The target is the N-terminal domain of a glutathione S-transferase from Alphaproteobacteria.

Target sequence: MPGQVTIWTYDWVPKAPRGYVRDLRLRWALEEAGIGYAVATVPFDDRGPDHLARQPFAQVPFLDDGDIRIFESGACLLHLAEKSEALMPREPQEKADTLQWFVAALNSVEMVTVPWWFIDMSGQAENLLAGWMQQRFERLEAVLETREWLAATCFTVADIMMSDVLRIPNDLGKLENYPALGAYVARSCSRPAFRKARRDQLAHFEAADAAKAQARN

Starting minibinder: REALRAHIRSVLRALRDVNGRPEVTDEEIEIRVDMLDYMFVQFPDIARFLFGQIVARLNRKKAAQ

Modelled complex:
């Protein structure tokens, strides 16, 4: 049996961000790989030294796998991908393609969509990053018009990262002019592993609501 | 966190007023308060910087009125 994997997330978050907290990426990868795991928490309201010792930017998620400690959802996913052909192809070109699209999801797409999202949430009338984000979507649309999955003939960890990155703009209606991207996100999110991962994250935060409401009062 | 949420809410209401956006409901503002509260925890450096710029813009718009 592989060693027990533990994923770390917040004990509770406000309702609006539920389903988008980035431990979802780890839950999804573990479900795709059929790897059992435990869930541990850090306090949402208290950014203590134990949290900072594990994640120096005061974020979640991070992961334990035996004696191995990893922060950054991308590094966590690549660690899990080494354990499973469901996540990483063995063929050298497909592996290279998976790595390049995985990094692109973070460095070429999410690097734009997260700041865009913060500006959108702030209520400003114009979002100066919208054109940059649209250019990224136009390029991805062209790629996915001829592919079922982003990097290989089968689903990979690159699809977990890219489709999770795209879910936020998709849920805000920003993929309506990019039908291949919209279909790609829908296809990815129809996978049983995604649906279970999302359901489990929602249940995790919902279970904490009574305790959090008492602490705030 | 309650002081932070109250400050975010006040800024978003004021921004709604100076931008003339009455279609933005109090319920939608509460959703945005939740999301920004989360972002201040998950993305603290970016959230602090961008929210500071939003406050500065609001203050300039108020001064221009």
């Amino acid at each position: 049996m592989p060693g027990q994997v533990t994923i770390w997330t917040y004990d509770w978050v406000p309702k609006a961000p539920r389903g988008y907290v980035r431990d979802l990426r780890l839950r999804w990868a573990l479900e795709e790989a059929g790897i059992g795991y435990a869930v541990a928490t850090v306090p949402f309201d208290d950014r203590g030294p134990d949290h900072l010792a594990r994640q120096p930017f005061a974020q979640v998620p991070f992961l334990d796998d035996g004696d191995i400690r990893i922060f950054e959802s991308g590094a966590c996913l690549l660690h899990l991908a080494e354990k499973s052909e469901a996540l990483m192809p063995r063929e050298p070109q497909e592996k290279a393609d998976t790595l390049q699209w995985f990094v692109a999801a973070l460095n070429s797409v999410e690097m734009v969509t997260v700041p865009w999202w913060f500006i959108d949430m702030s209520g400003q009338a114009e979002n100066l990053l919208a054109g940059w984000m649209q250019q990224r979507f136009e390029r991805l649309e062209a790629v996915l018009e001829t592919r079922e999955w982003l990097a290989a003939t089968c689903f990979t960890v690159a699809d977990i990262m890219m489709s999770d990155v795209l879910r936020i703009p998709n849920d805000l209606g920003k993929l309506e002019n990019y039908p291949a991207l919209g279909a790609y996100v829908a296809r990815s999110c129809s996978r049983p592993a995604f649906r279970k991962a999302r359901r489990d994250q929602l249940a995790h935060f919902e279970a904490a609501d009574a305790a959090k409401a008492q602490a705030r009062n | 966190r309650e002081a932070l949420r109250a400050h975010i809410r006040s800024v978003l209401r004021a921004l709604r007023d100076v931008n003339g956006r009455p279609e933005v409901t109090d319920e939608e503002i509460e959703i945005r308060v939740d999301m920004l509260d989360y972002m201040f925890v998950q993305f603290p450096d970016i959230a602090r910087f961008l929210f500071g710029q939003i406050v500065a813009r609001l203050n300039r718009k108020k001064a221009a009125q």

All structures and effects described here come from computation, and none has been measured experimentally.

The first candidate carries I46→L in binder helix 3, where isoleucine only grazes target F118. Predicted call: enhanced binding. Leucine rests against target P115, suggesting that its different branching suits this nonpolar patch, although binder V41 loses a backbone hydrogen bond to target R47. This becomes the parent sequence.

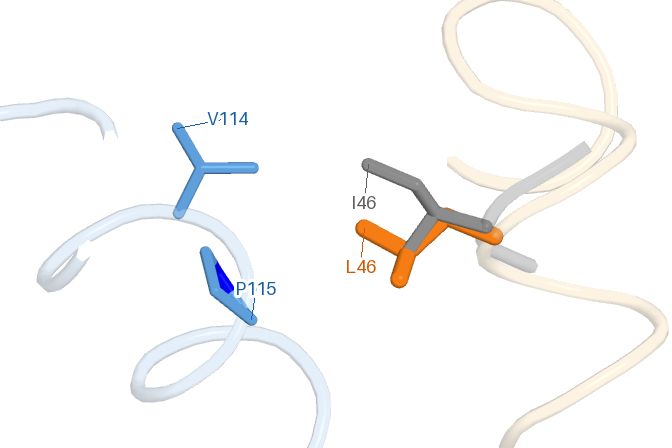
I46→L near target V114 and P115, with the old side chain gray, the new one orange and target residues blue. Only one of the repeated predictions is pictured each time, with dashes for its possible hydrogen bonds; some don't hold up in repeat predictions, and the text doesn't count them.

Next is M39→F/R57→N. Binder M39, in helix 2, lies against target W117 and F118, while R57, in helix 3, brushes target Q124. Against the target, the pair is predicted to be favorable. F39 keeps both aromatic neighbors, N57 stays peripheral, and binder L50 gains target P115 and I119. Packing between rings may help, but neither substitution is tested alone. Both are carried forward.

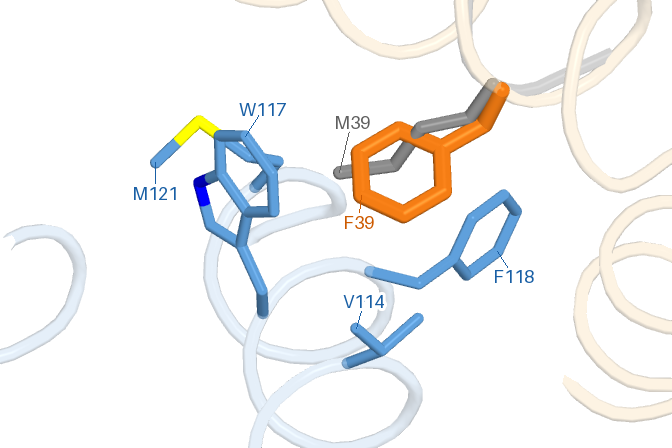
M39→F among target V114, W117, F118 and M121.

L15→V shortens a helix 1 residue that skims target S122, G123 and Q124. It leaves predicted binding unchanged. Valine settles against target G123, so either aliphatic side chain seems adequate at this edge. The parent sequence stays.

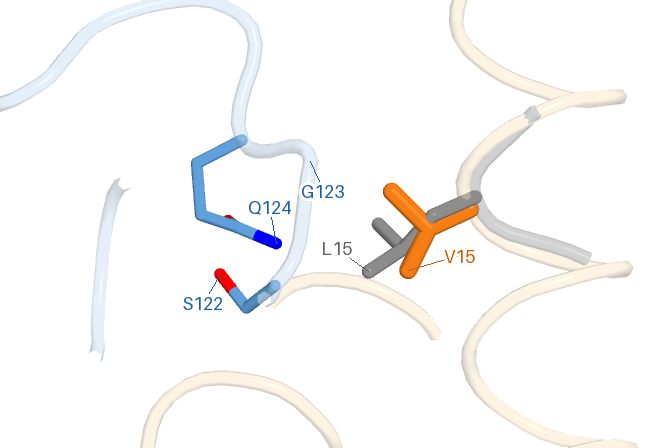
L15→V beside target S122, G123 and Q124.

V41→Y/I54→R changes a helix 2 valine touching target Y10 and F44, and a helix 3 isoleucine touching target F118, S122 and Q124. The predicted call is greatly reduced binding. Y41 trades target Y10 for D45 and R47, and R54 leaves target F118 while hydrogen bonding to the backbone of target G123. The new polar contacts probably fail to repay the lost packing, though either substitution could be responsible. Neither is kept.

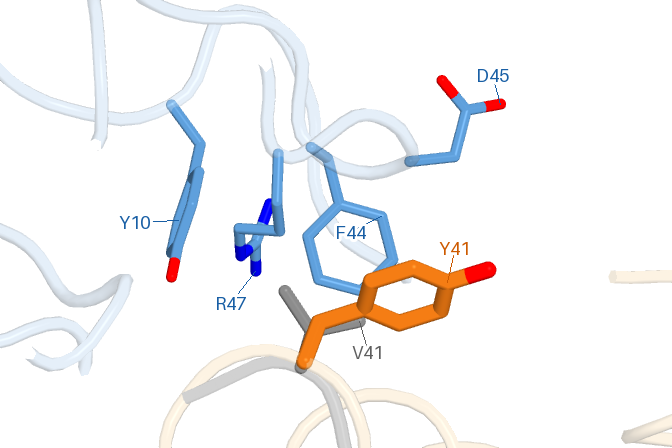
V41→Y with target Y10, F44, D45 and R47.

In L36→I/L46→G, the first leucine sits in helix 2 against target F118 and S122, and the second covers target P115. The computed effect is strongly unfavorable, and the pair is dropped. I36 only grazes target M121, and G46 has no stable contact. Both sites lose nonpolar packing and glycine may also loosen helix 3, so the cost cannot be assigned to one.

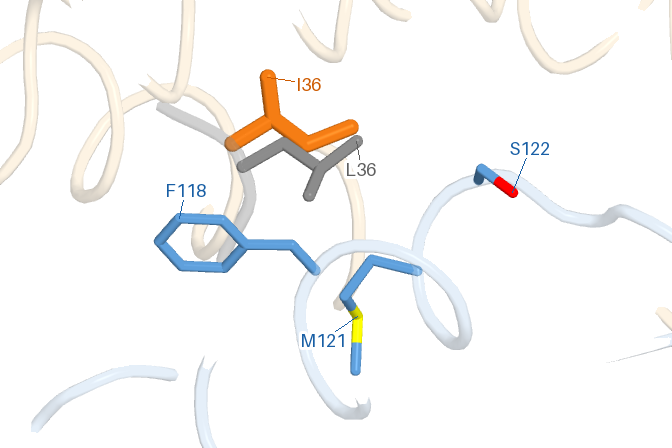
L36→I near target F118, M121 and S122.

R32→P replaces a helix 2 arginine that leans on target M121. Modelled binding stays about the same. Proline keeps that contact, and binder R16 gains hydrogen bonds to the target backbone at M121 and S122, perhaps offsetting proline's usual cost in a helix. The parent sequence is retained.

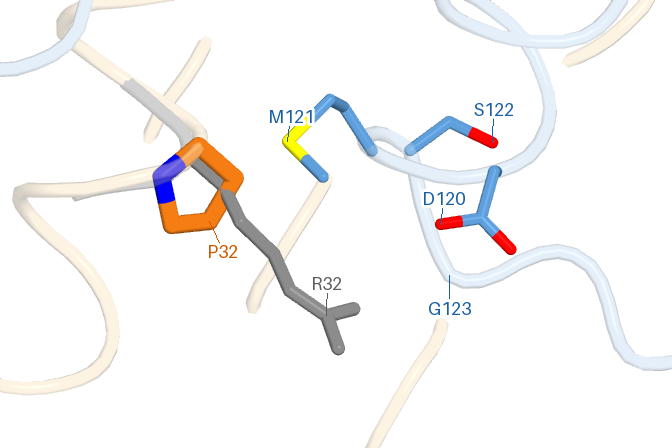
R32→P beside target D120, M121, S122 and G123.

The next candidate is D34→L/F51→Y. Binder D34, in helix 2, touches target P14 and A16 and hydrogen bonds to the latter's backbone, while F51, in helix 3, meets target F118. Predicted call: no real change in binding. L34 holds only target P14, and Y51 preserves the aromatic contact. The hydrogen bond may be dispensable, or its loss may be compensated. Neither substitution is adopted.

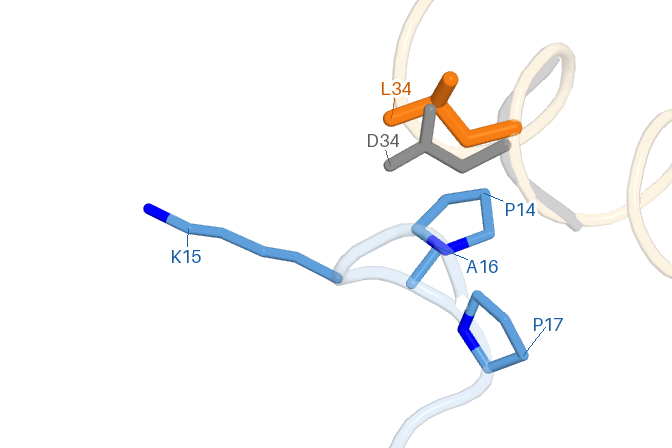
D34→L along target P14, K15, A16 and P17.

F51→D puts a carboxylate in place of that same binder ring beside target F118. The prediction is strongly unfavorable. Aspartate hardly reaches the target ring, and a short, charged group is probably a poor fit for these nonpolar surroundings. F51 stays.

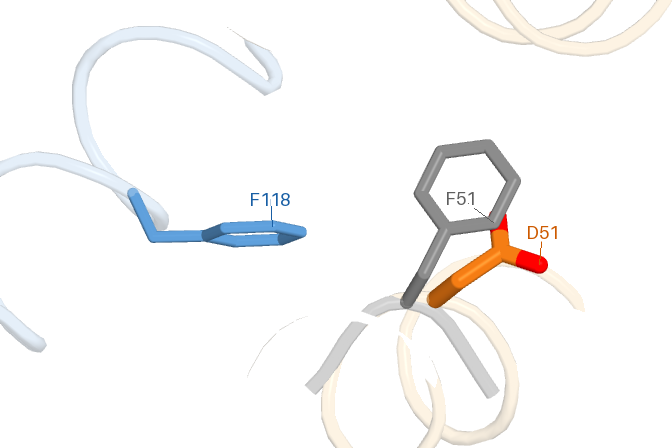
F51→D next to target F118.

M35→L alters a helix 2 residue nestled among target A16, P17, W117 and M121. It is expected to leave binding essentially unchanged. Leucine meets the same partners and appears to be an equivalent hydrophobic filler. The parent sequence stands.

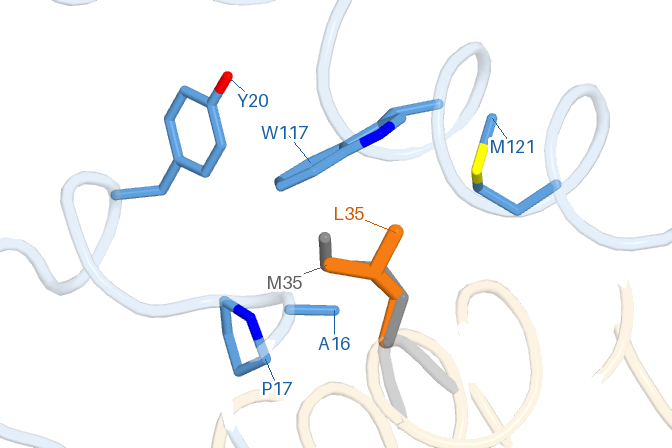
M35→L among target A16, P17, Y20, W117 and M121.

Q42→W replaces a glutamine at the end of helix 2 that lies against target Y10 and Q59 and hydrogen bonds to target Y10 and the V60 backbone. Predicted call: sharply reduced binding. Tryptophan keeps a backbone bond to target Q59 and reaches target R22, V114 and W117, but the side-chain hydrogen bonds vanish. Binder L46 and L50 also leave target P115. Bulk seems unable to replace a well-matched polar group here, and Q42 stays.

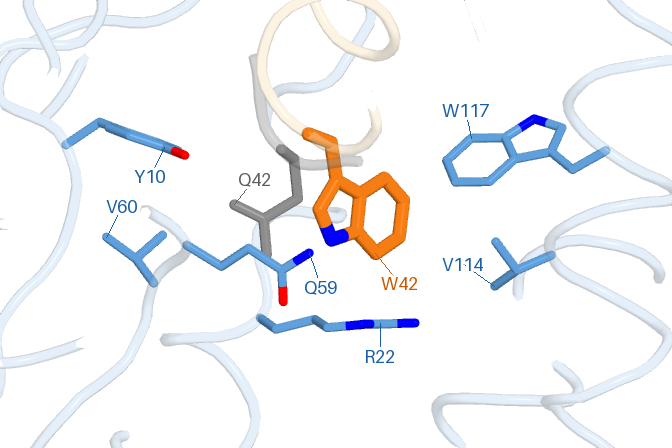
Q42→W with target Y10, R22, Q59, V60, V114 and W117.

F51→V exchanges the helix 3 ring on target F118 for a small nonpolar group. The modelled effect is very unfavorable. Valine scarcely touches target F118, and binder I54 loses that partner too. Taken with the aspartate result, this suggests that the position needs reach, perhaps a ring, as well as hydrophobicity. The candidate is set aside.

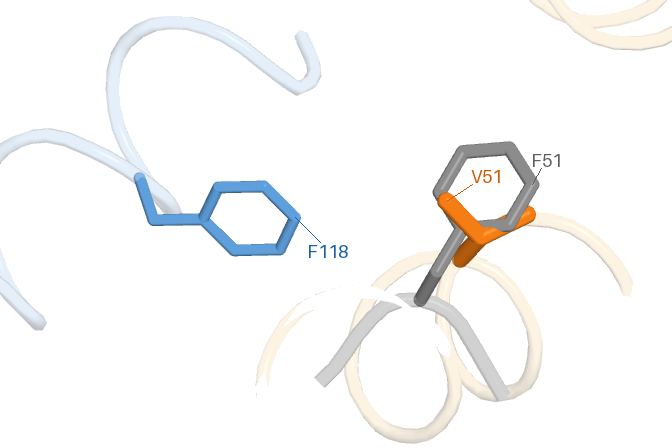
F51→V next to target F118.

L15→Q makes the helix 1 residue skirting target S122, G123 and Q124 polar. It weakens predicted binding and is not kept. Glutamine contacts target G123, as valine does, but binder N19 loses its hydrogen bond to that residue's backbone, and binder L50 leaves target P115 and I119. The longer, polar side chain may disturb the fit in a way valine does not.

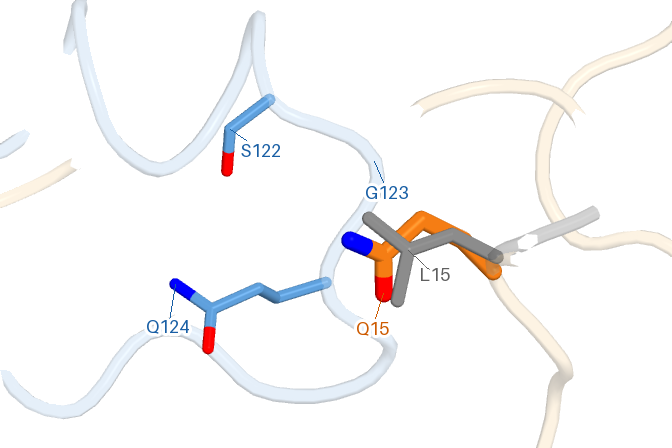
L15→Q beside target S122, G123 and Q124.

Next comes Y38→K/I54→L. Binder Y38, in helix 2, covers target Y10, V13, P17 and V21, and binder I54 touches target F118, S122 and Q124. Predicted call: much weaker binding. The candidate cannot be placed reliably on the target, so its contacts offer no explanation. Putting a charge on a largely nonpolar patch is a plausible cause, but I54→L may contribute. Both are discarded.

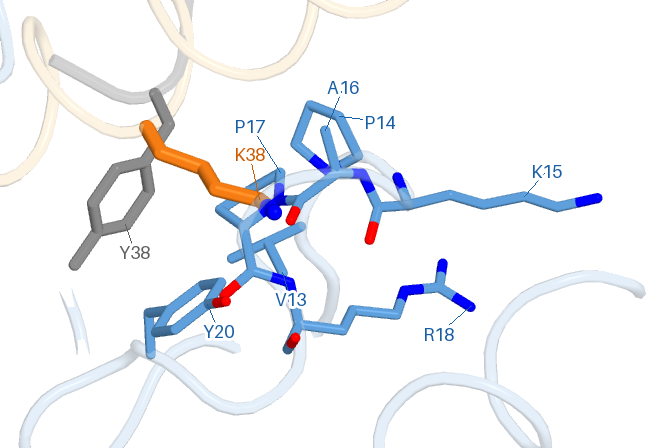
Y38→K, overlaid on the parent's pose, with target V13, P14, K15, A16, P17, R18 and Y20.

M35→I returns to the helix 2 site bordered by target A16, P17, W117 and M121. The computed verdict is favorable. Isoleucine keeps those neighbors, while binder F39 gains target V114, binder F40 gains target F118 and binder R1 gains target F44. Since leucine makes no difference here, branching close to the backbone may be what seats the helix better. This is the new parent sequence.

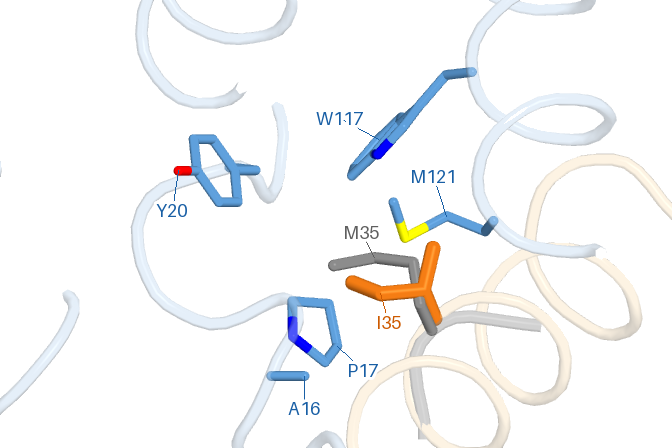
M35→I among target A16, P17, Y20, W117 and M121.

A47→I enlarges a helix 3 alanine lying against target F118. It greatly weakens modelled binding. Isoleucine still touches that ring, but binder F40 loses it, and binder L46 and L50 lose target P115. The extra volume probably wedges the surfaces apart, so alanine stays.

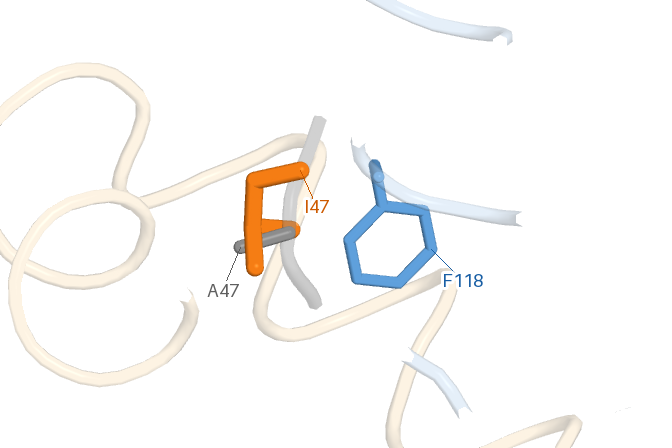
A47→I next to target F118.

L50→W changes a helix 3 leucine spanning target P115, F118 and I119. Predicted call: reduced binding. Tryptophan keeps the latter two but gives up the proline, while binder A47 leaves target F118 and binder I54 leaves target S122. The indole looks too large for the surrounding packing, and L50 is retained.

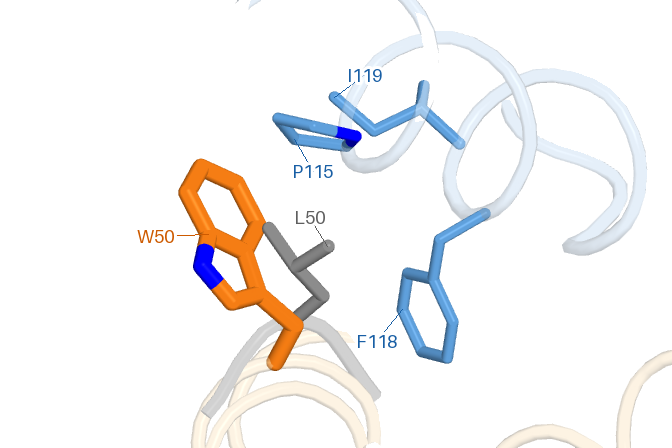
L50→W with target P115, F118 and I119.

R5→V removes a helix 1 charge in glancing contact with target P14. Predicted binding is about the same. Valine finds no lasting partner on the target, consistent with a position that contributes little. The parent sequence is unchanged.

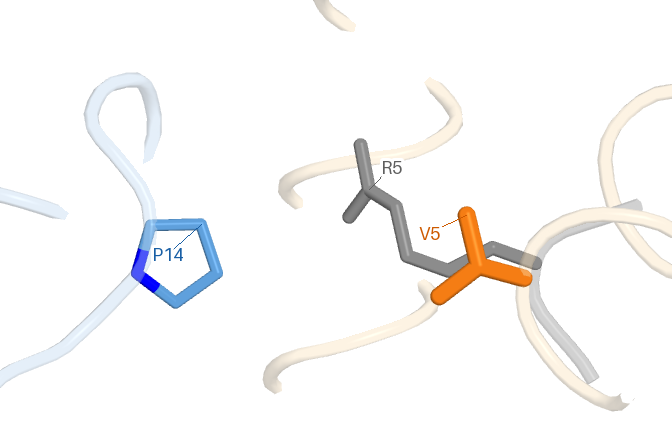
R5→V near target P14.

The best design overall is M35→I/M39→F/I46→L/R57→N, which is predicted to bind far better than the starting minibinder.

Final sequence: REALRAHIRSVLRALRDVNGRPEVTDEEIEIRVDILDYFFVQFPDLARFLFGQIVANLNRKKAAQ

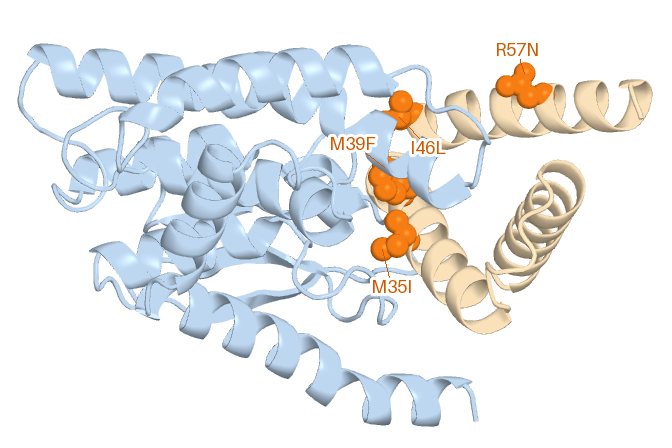
The final complex, with the target pale blue, the binder pale orange and side chains that differ from the start as orange spheres.

The predictions favor a closely fitted hydrophobic face over the target helix running from V114 to S122. Target F118 is its center, surrounded by binder L36, F39, F40, A47, L50, F51 and I54. Shape matters across this face: the preferred binder residues are isoleucine at 35, leucine at 46 and 50, a small side chain at 47 and an aromatic ring at 51. Phenylalanine at 39 is supported only as part of a pair. Beside this patch, the predictions favor binder Q42 for its hydrogen bonds to target Y10 and V60. Paired substitutions also suggest keeping binder L36, Y38, V41 and I54, without separating their contributions.

Binder positions 5 and 32 tolerate the replacements tried, and position 15 accepts valine more readily than glutamine. The changes to avoid, by these predictions, are added bulk at binder 42, 47 or 50, a short side chain at 51, and probably charge or glycine within the hydrophobic face.